Engineer: The target is the Cupin 2 conserved barrel domain-containing protein from Caudoviricetes sp.
Target sequence: MDIGNLGFKQEIVDDIIYREFEPTMDEDQLYWHKDAANRLIYVIEGEGWKLQMDNEIPFTLTENCEYFIQKETFHRLHLGKSKLILKIQEF
Starting nanobody, our first template: QVQLVESGGGLVQPRGSLRLSCAASGFTSSNYISSWYRQAPGKEREMVSTISSDGEYTNYSDSVKGRFTISRDNAKNTVYLHMNSLKPEDTAVYYCNAIYKRDNPWGQGTQVTVSS

Modelled complex:
């Protein structure tokens, strides 16, 4: 499913959320938000993107690495240099 | 040519226990997220449990929480589901899945039957 006004493309297959961000997207669309579910995020592709958790400095997302985002915790992405492709599993 | 193979299913009496195994082959590292799903006849496949690549984060559906435990042995690239206090409603085909690079392999499934 594409969520066109959120600045990324999204598709769900077998309970895995695929998200794709373009490096040319409007950075204002990468706003602070929180989610009701915990997330395990696996980076398929991406260069220069960072994740920032509430009250922390941003850290670089590395290809083929996974990251945990605790539910109800504010976070945002910082724009990178390439397309960012994520696999996300909520629980 | 990554593959996942489930094993350990069978017929068990209520309140019994089983351990399912999900052996990964063709993986060049243990850096993958793994999950167990199950599907009962006539029902949609549902997630049972998930474990992170280092085992630090685990999750369970409400229906199995407190009865099932997910674990992994990264030296063997194998993920386990320890099922205790089994109920007839746990009867299903159990599938394992992995999130690994660009691949999301699924196993063929193993049948678990809890007799009434």
């Amino acid at each position: 499913m594409d969520i066109g006004n959120l600045g990324f493309k999204q598709e769900i297959v077998d309970d895995i959320i695929y998200r794709e961000f373009e490096p040319t997207m409007d950075e204002d669309q990468l706003y602070w938000h929180k989610d009701a579910a915990n997330r395990l995020i696996y980076v398929i592709e991406g260069e220069g993107w960072k994740l920032q958790m509430d009250n922390e400095i941003p850290f670089t997302l590395t290809e083929n690495c996974e990251y945990f985002i605790q539910k109800e915790t504010f976070h945002r992405l910082h724009l990178g240099k390439s397309k960012l492709i994520l696999k996300i599993q909520e629980f | 040519q990554v593959q996942l193979v489930e094993s350990g299913g069978g017929l068990v009496q209520p309140r019994g226990s089983l351990r399912l195994s999900c052996a990964a082959s063709g993986f060049t590292s243990s850096n993958y997220i793994s999950s167990w799903y199950r599907q009962a006849p006539g029902k949609e496949r549902e997630m049972v449990s998930t474990i992170s690549s280092d085992g630090e984060y685990t999750n369970y559906s409400d229906s199995v929480k407190g009865r099932f435990t997910i674990s992994r042995d990264n030296a063997k690239n194998t993920v386990y589901l320890h099922m205790n206090s089994l109920k007839p409603e746990d009867t299903a085909v159990y599938y394992c899945n992995a999130i690994y690079k660009r691949d999301n392999p699924w196993g063929q499934g193993t049948q678990v039957t809890v007799s009434s």
Each chain is numbered sequentially as shown. The structures and binding outcomes here are computed estimates drawn from predicted interfaces; none has been measured.

Engineer: The first variant changes asparagine 59 to valine and arginine 102 to tyrosine. In the template, Asn59 in CDR2 packs on the target's Phe91, while Arg102 in CDR3 packs on target Ile44 and forms a salt bridge with target Glu45. Could you let me know whether this pair is likely to hurt the interaction with the target?

Analyst: No, it is predicted to help, so both substitutions carry forward. Val59 still packs on Phe91. Tyr102 keeps Ile44 and swaps the salt bridge for a hydrogen bond to Glu45. Tyrosine plausibly suits a spot that is part greasy, part polar, but the pair doesn't show which change matters.

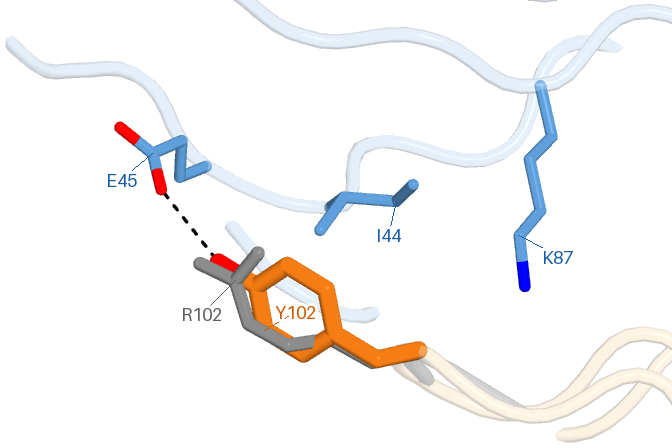
Arginine 102 to tyrosine, near target Ile44, Glu45 and Lys87; the old side chain is gray, the new one orange and the target blue. Dashes in these pictures mark polar contacts in a single prediction; some don't hold up in repeat predictions, and the text doesn't count them.

Engineer: Next, isoleucine 33 to tyrosine in CDR1 with serine 53 to asparagine in CDR2. Ile33 packs on target Leu40, Tyr42 and Glu66; Ser53 hydrogen-bonds to Glu66 through both backbone and side chain. True or false: this variant would outperform the template in binding the target.

Analyst: False; it is predicted to underperform by a wide margin, and the template stays. The model finds no pose it trusts, so there are no new contacts to read. Both replacements are larger, and crowding is a possible reason, though the two aren't separated.

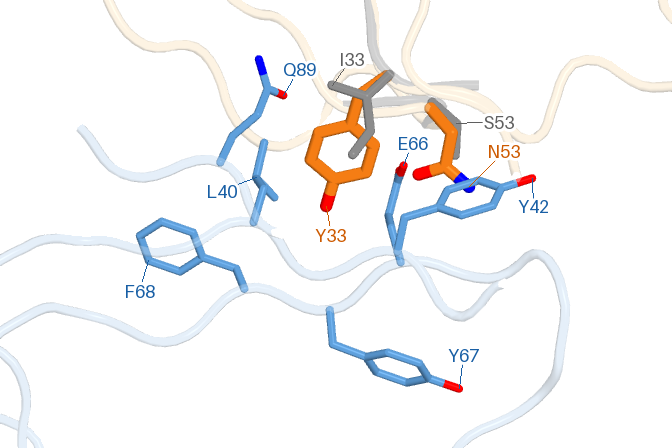
Isoleucine 33 to tyrosine and serine 53 to asparagine, laid onto the earlier design's pose, near target Leu40, Tyr42 and Glu66.

Engineer: Now two CDR2 substitutions: tyrosine 57 to threonine and valine 59 to isoleucine. Tyr57 packs on target Phe68, and Val59 on target Phe91. True or false: relative to the template, they would favor binding to the target.

Analyst: False; they are predicted to disfavor it, so neither is kept. Thr57 still meets Phe68, and Ile59 reaches both Phe68 and Phe91, but the binder's Arg45 loses a salt bridge with target Asp14. Threonine also has no aromatic ring to offer Phe68, which may be part of the cost.

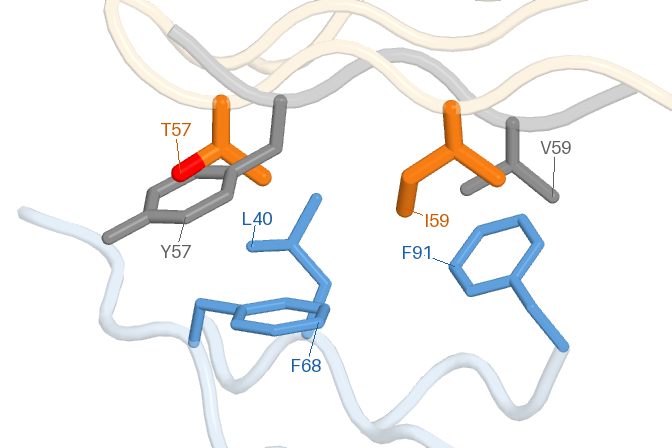
Valine 59 to isoleucine and tyrosine 57 to threonine, near target Leu40, Phe68 and Phe91.

Engineer: Consider threonine 58 to isoleucine plus valine 59 to asparagine. Thr58, in CDR2, has no steady target contact; Val59 packs on Phe91. Would this variant hurt the binder's grip on the target?

Analyst: No, the grip is predicted to improve, and the template now carries Ile58 and Asn59. Ile58 still touches nothing steadily, and Asn59 keeps Phe91. Tyr57 now packs on Phe91 too, an added aromatic contact that may help. The Arg45 salt bridge is lost here as well, so that loss alone doesn't decide the result.

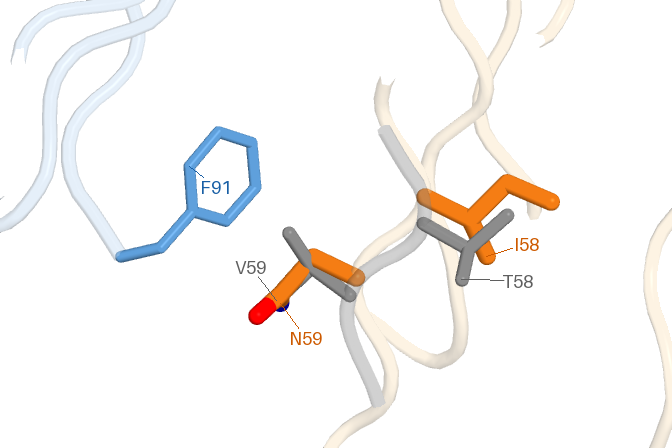
Valine 59 to asparagine and threonine 58 to isoleucine, near target Phe91.

Engineer: Threonine 50 to phenylalanine, also in CDR2: Thr50 packs on target Phe91. Could you let me know whether this is likely to hurt the interaction?

Analyst: Yes, it is predicted to weaken it, and Thr50 stays. Oddly, Phe50 touches more of the target: Leu40, Gln89 and Phe91. The binder's Met47, however, loses its packing on Phe91. The bulky ring may crowd its neighbor, but the contact list alone wouldn't foretell this result.

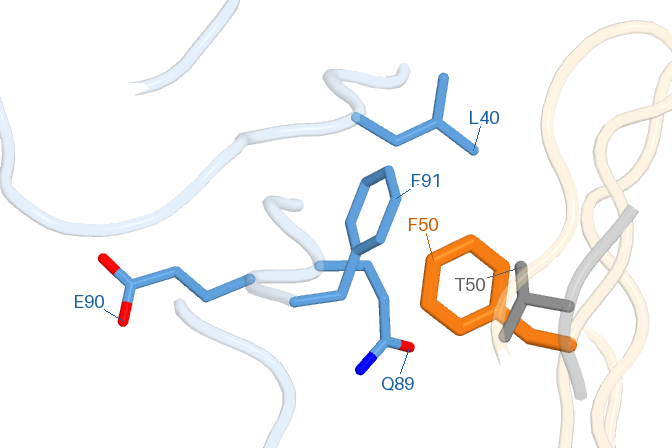
Threonine 50 to phenylalanine, near target Leu40, Gln89, Glu90 and Phe91.

Engineer: What about tyrosine 102 back to arginine, by itself? Tyr102 packs on target Ile44 and hydrogen-bonds to target Glu45. True or false: this variant would outperform the template.

Analyst: False; it is predicted to underperform, so tyrosine remains. Arg102 packs on Ile44 and regains the salt bridge with Glu45, yet that doesn't compensate. The aromatic ring may simply suit Ile44 better. With only one substitution, the preference for tyrosine here is clear within the predictions.

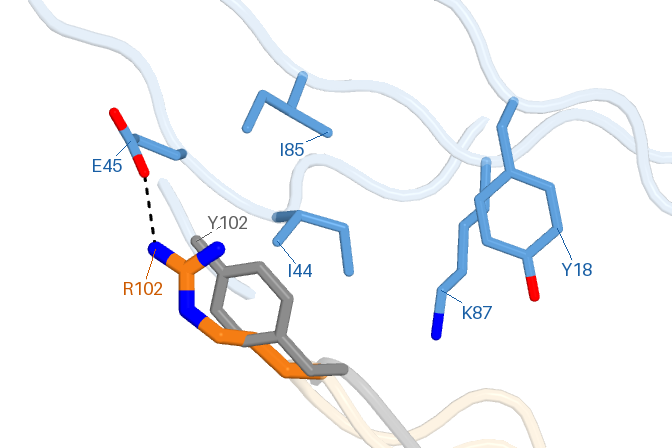
Tyrosine 102 to arginine, near target Tyr18, Ile44, Glu45 and Lys87.

Engineer: In CDR1, tyrosine 32 to valine. Tyr32 makes only light contact with target Tyr42 and Glu66. True or false: relative to the template, this would favor binding.

Analyst: False; it is predicted to disfavor binding strongly, and Tyr32 is retained. No reliable pose emerges. Valine gives up both the aromatic ring and the hydroxyl, but such light contacts don't explain so large a drop.

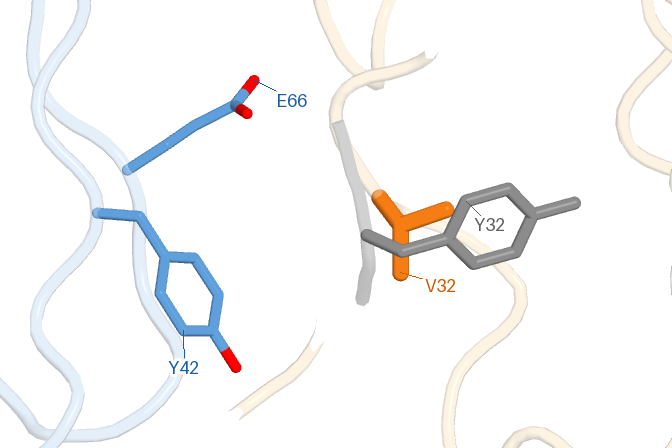
Tyrosine 32 to valine, near target Tyr42 and Glu66.

Engineer: Asparagine 104 to tyrosine, in CDR3. Asn104 packs on target Ile16 and Lys87 and hydrogen-bonds to Lys87. Would the variant hurt the binder's grip?

Analyst: Yes, it is predicted to weaken binding greatly, so Asn104 stays. The modelled complex has no dependable arrangement. Tyrosine is much larger than asparagine, and there may be no room for it.

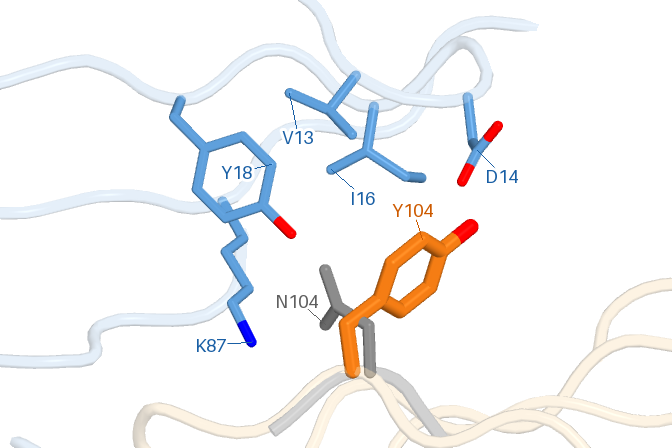
Asparagine 104 to tyrosine, near target Asp14, Ile16, Tyr18 and Lys87.

Engineer: Tyrosine 32 to leucine with tyrosine 57 to methionine. Tyr32 has its light contacts with Tyr42 and Glu66; Tyr57 packs on target Leu40, Phe68 and Phe91. Could you let me know whether this pair is likely to hurt the interaction?

Analyst: Yes, severely, according to the prediction, and the template is unchanged. Again the model can't place the binder with confidence. Both substitutions keep a greasy side chain but remove an aromatic one, which may be the problem. The pair can't say which loss counts more.

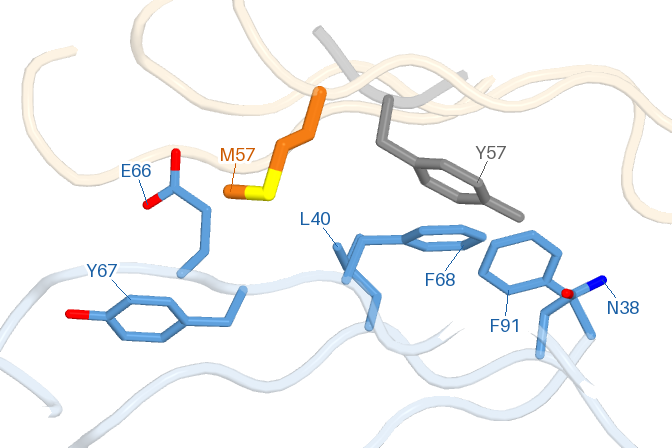
Tyrosine 57 to methionine, near target Leu40, Phe68 and Phe91.

Engineer: Asparagine 31 to histidine in CDR1 and isoleucine 99 to serine in CDR3. Asn31's backbone hydrogen-bonds to target Tyr42; Ile99 packs on target Ile16, Tyr42, Lys87 and Gln89. True or false: this variant would outperform the template.

Analyst: False; it is predicted to fall far short, and neither substitution is adopted. His31 bonds through its side chain to the backbone of target Asn64 instead. Ser99 keeps only a hydrogen bond to Lys87, and contacts from the binder's Ser35, Tyr102 and Trp106 vanish. Small, polar serine probably can't replace isoleucine's broad packing, though histidine may contribute.

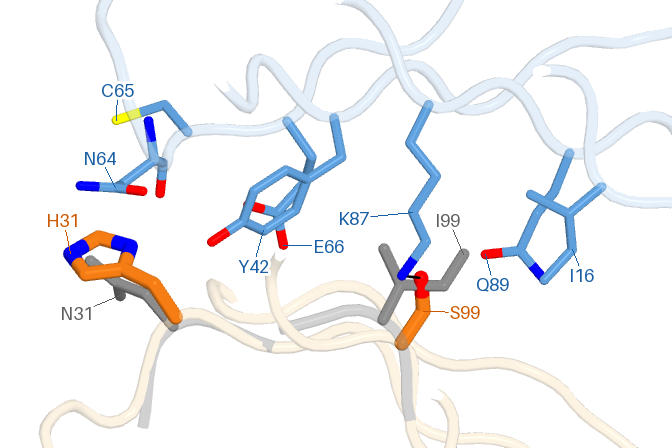
Isoleucine 99 to serine and asparagine 31 to histidine, near target Ile16, Tyr42, Asn64, Lys87 and Gln89.

Engineer: Asparagine 59 to phenylalanine, alone. Asn59 packs on target Phe91. True or false: relative to the template, this would favor binding.

Analyst: True, by prediction, and Phe59 joins the template. It packs on both Phe68 and Phe91, and Arg45 recovers its salt bridge with Asp14, while Tyr57 lets go of Phe91. A large aromatic side chain is a natural match for two target phenylalanines.

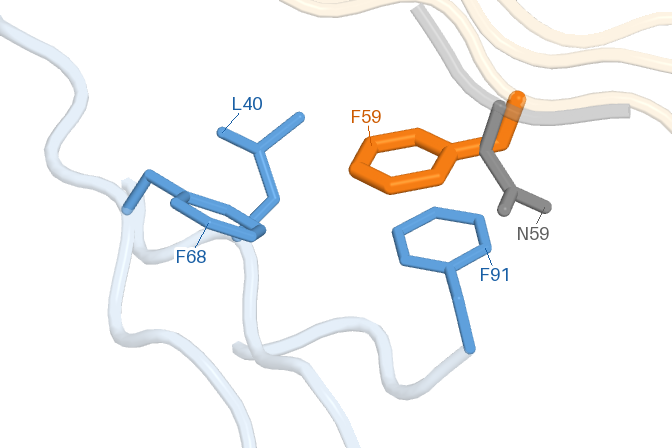
Asparagine 59 to phenylalanine, near target Leu40, Phe68 and Phe91.

Engineer: Asparagine 31 to aspartate, with aspartate 103 to glycine in CDR3. Both template residues use their backbones: Asn31 bonds to target Tyr42, Asp103 to target Lys87. Would this variant hurt the binder's grip?

Analyst: Yes, it is expected to weaken binding, so the template holds. Both backbone bonds survive, but Ile99 and Lys101 lose contacts with Tyr42, and Lys101 leaves Asn64. Glycine also removes a negative charge near positive Lys87, a possible cost that this pair can't isolate.

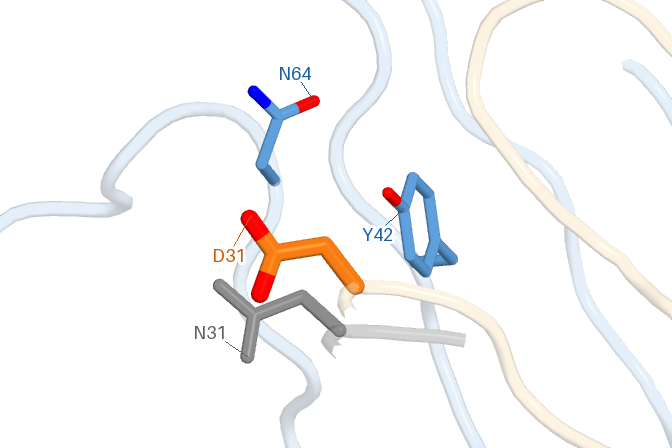
Asparagine 31 to aspartate, near target Tyr42 and Asn64.

Engineer: Isoleucine 33 to threonine and asparagine 104 to arginine. Ile33 packs on Leu40, Tyr42 and Glu66; Asn104 packs on and hydrogen-bonds to Lys87. Could you let me know whether these are likely to hurt the interaction?

Analyst: Yes, the predicted damage is large, and both are dropped. Thr33 trades its packing for a hydrogen bond to Glu66. Arg104 gains a salt bridge with target Asp15 and packs on Ile16, but Arg45 loses Asp14 and Ile99 loses Ile16. Less greasy surface at 33 and a positive charge near Lys87 are both plausible causes.

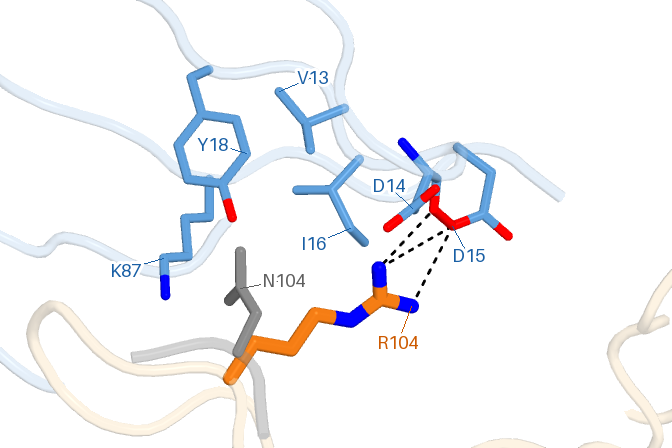
Asparagine 104 to arginine, near target Asp14, Asp15, Ile16 and Lys87.

Engineer: Tyrosine 32 to lysine and phenylalanine 59 to arginine. Tyr32 touches Tyr42 and Glu66 lightly; Phe59 packs on Phe68 and Phe91. True or false: this variant would outperform the template.

Analyst: False; it is predicted to do far worse, and both aromatics stay. No credible pose results. Arginine puts charge where Phe59 met greasy rings, a likely mismatch, though the change at 32 may matter as much.

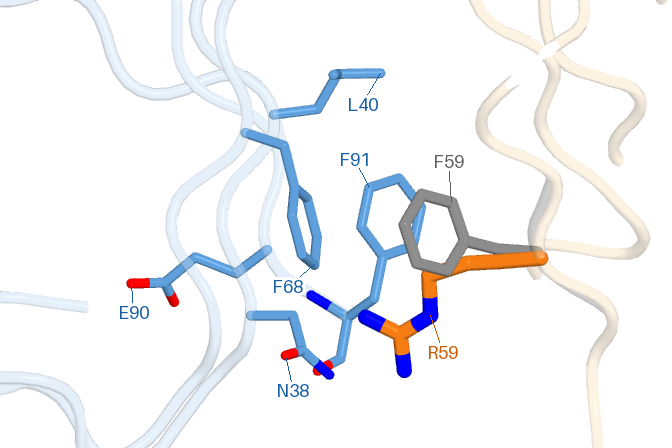
Phenylalanine 59 to arginine, laid onto the earlier design's pose, near target Leu40, Phe68 and Phe91.

Engineer: Asparagine 104 to proline. Asn104 still packs on and hydrogen-bonds to Lys87. True or false: relative to the template, this would favor binding.

Analyst: True, as predicted, and Pro104 enters the template. Yet Pro104 has no steady target contact, and Lys101 loses backbone bonds to Tyr42 and Lys87. Elsewhere, the binder's Tyr37 and Thr50 gain hydrogen bonds to target Gln89. Proline's rigidity may steady the loop, but the contacts don't settle why this helps.

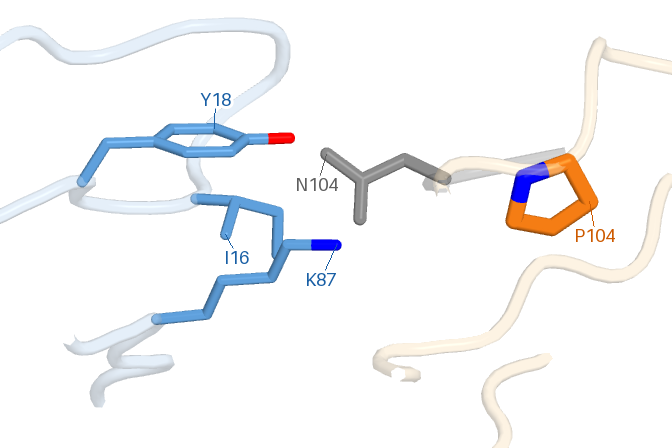
Asparagine 104 to proline, near target Ile16, Tyr18 and Lys87.

Engineer: Threonine 50 to valine. Thr50 now hydrogen-bonds to Gln89 and packs on Phe91. Would this variant hurt the binder's grip?

Analyst: Yes, it is predicted to weaken binding greatly, so threonine stays. The model offers no trustworthy pose. Valine is close to threonine in size but lacks the hydroxyl, so losing the bond to Gln89 is a reasonable suspect.

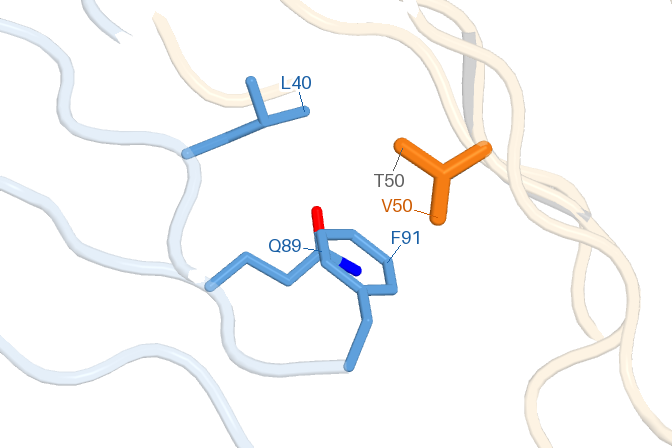
Threonine 50 to valine, laid onto the earlier design's pose, near target Leu40, Gln89 and Phe91.

Engineer: Serine 35 to threonine, in CDR1. Ser35 hydrogen-bonds to Gln89. Could you let me know whether this is likely to hurt the interaction?

Analyst: No, the interaction is predicted to stay about the same, and the template keeps serine. Thr35 makes the same bond, while Tyr37 loses its own to Gln89. Both side chains carry a hydroxyl, which probably explains the small effect.

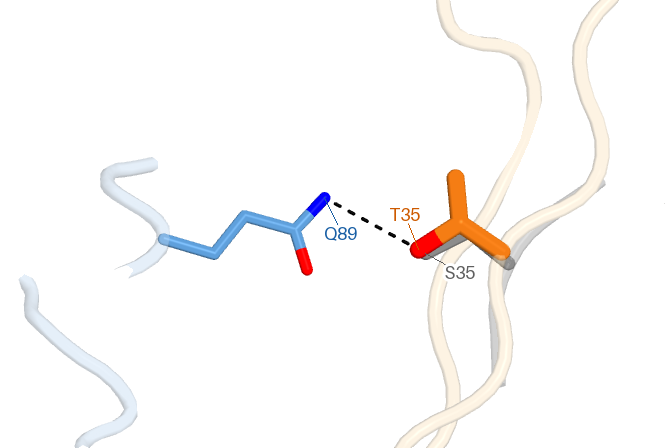
Serine 35 to threonine, near target Gln89.

Engineer: Which design stands as the overall best, and how does it compare with the start?

Analyst: It is the template with Ile58, Phe59, Tyr102 and Pro104, predicted to bind far better than the starting nanobody.
Final design: QVQLVESGGGLVQPRGSLRLSCAASGFTSSNYISSWYRQAPGKEREMVSTISSDGEYIFYSDSVKGRFTISRDNAKNTVYLHMNSLKPEDTAVYYCNAIYKYDPPWGQGTQVTVSS

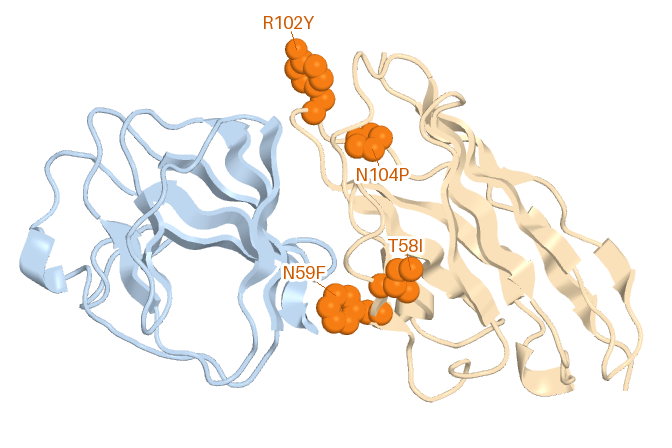
The whole final complex, with the target pale blue, the binder pale orange and the side chains that differ from the start as orange spheres.

Engineer: What does this target want from a binder?

Analyst: The predictions favor greasy and aromatic side chains over the patch formed by Leu40, Tyr42, Phe68 and Phe91. Phenylalanine at 59 has the clearest support; tyrosine at 57 and isoleucine at 33 and 99 look valuable, though they were only changed alongside other residues. Tyrosine at 32 also appears important, despite its light contacts.

Around Gln89, they favor small side chains with a hydroxyl: threonine at 50, where both phenylalanine and valine fare worse, and serine or threonine at 35. Tyrosine at 102 serves Ile44 and Glu45 better than arginine. Ser53 at Glu66 and Asp103 at Lys87 look worth keeping, on less certain evidence.

What to avoid is bulk at 104, where tyrosine fails alone and arginine fails in a pair, while proline does well. Charge at 59 and small polar residues at 33 or 99 also look unwise, with the doubt that paired substitutions leave. And a longer contact list is no guarantee: phenylalanine at 50 gains contacts and is still predicted to bind less well.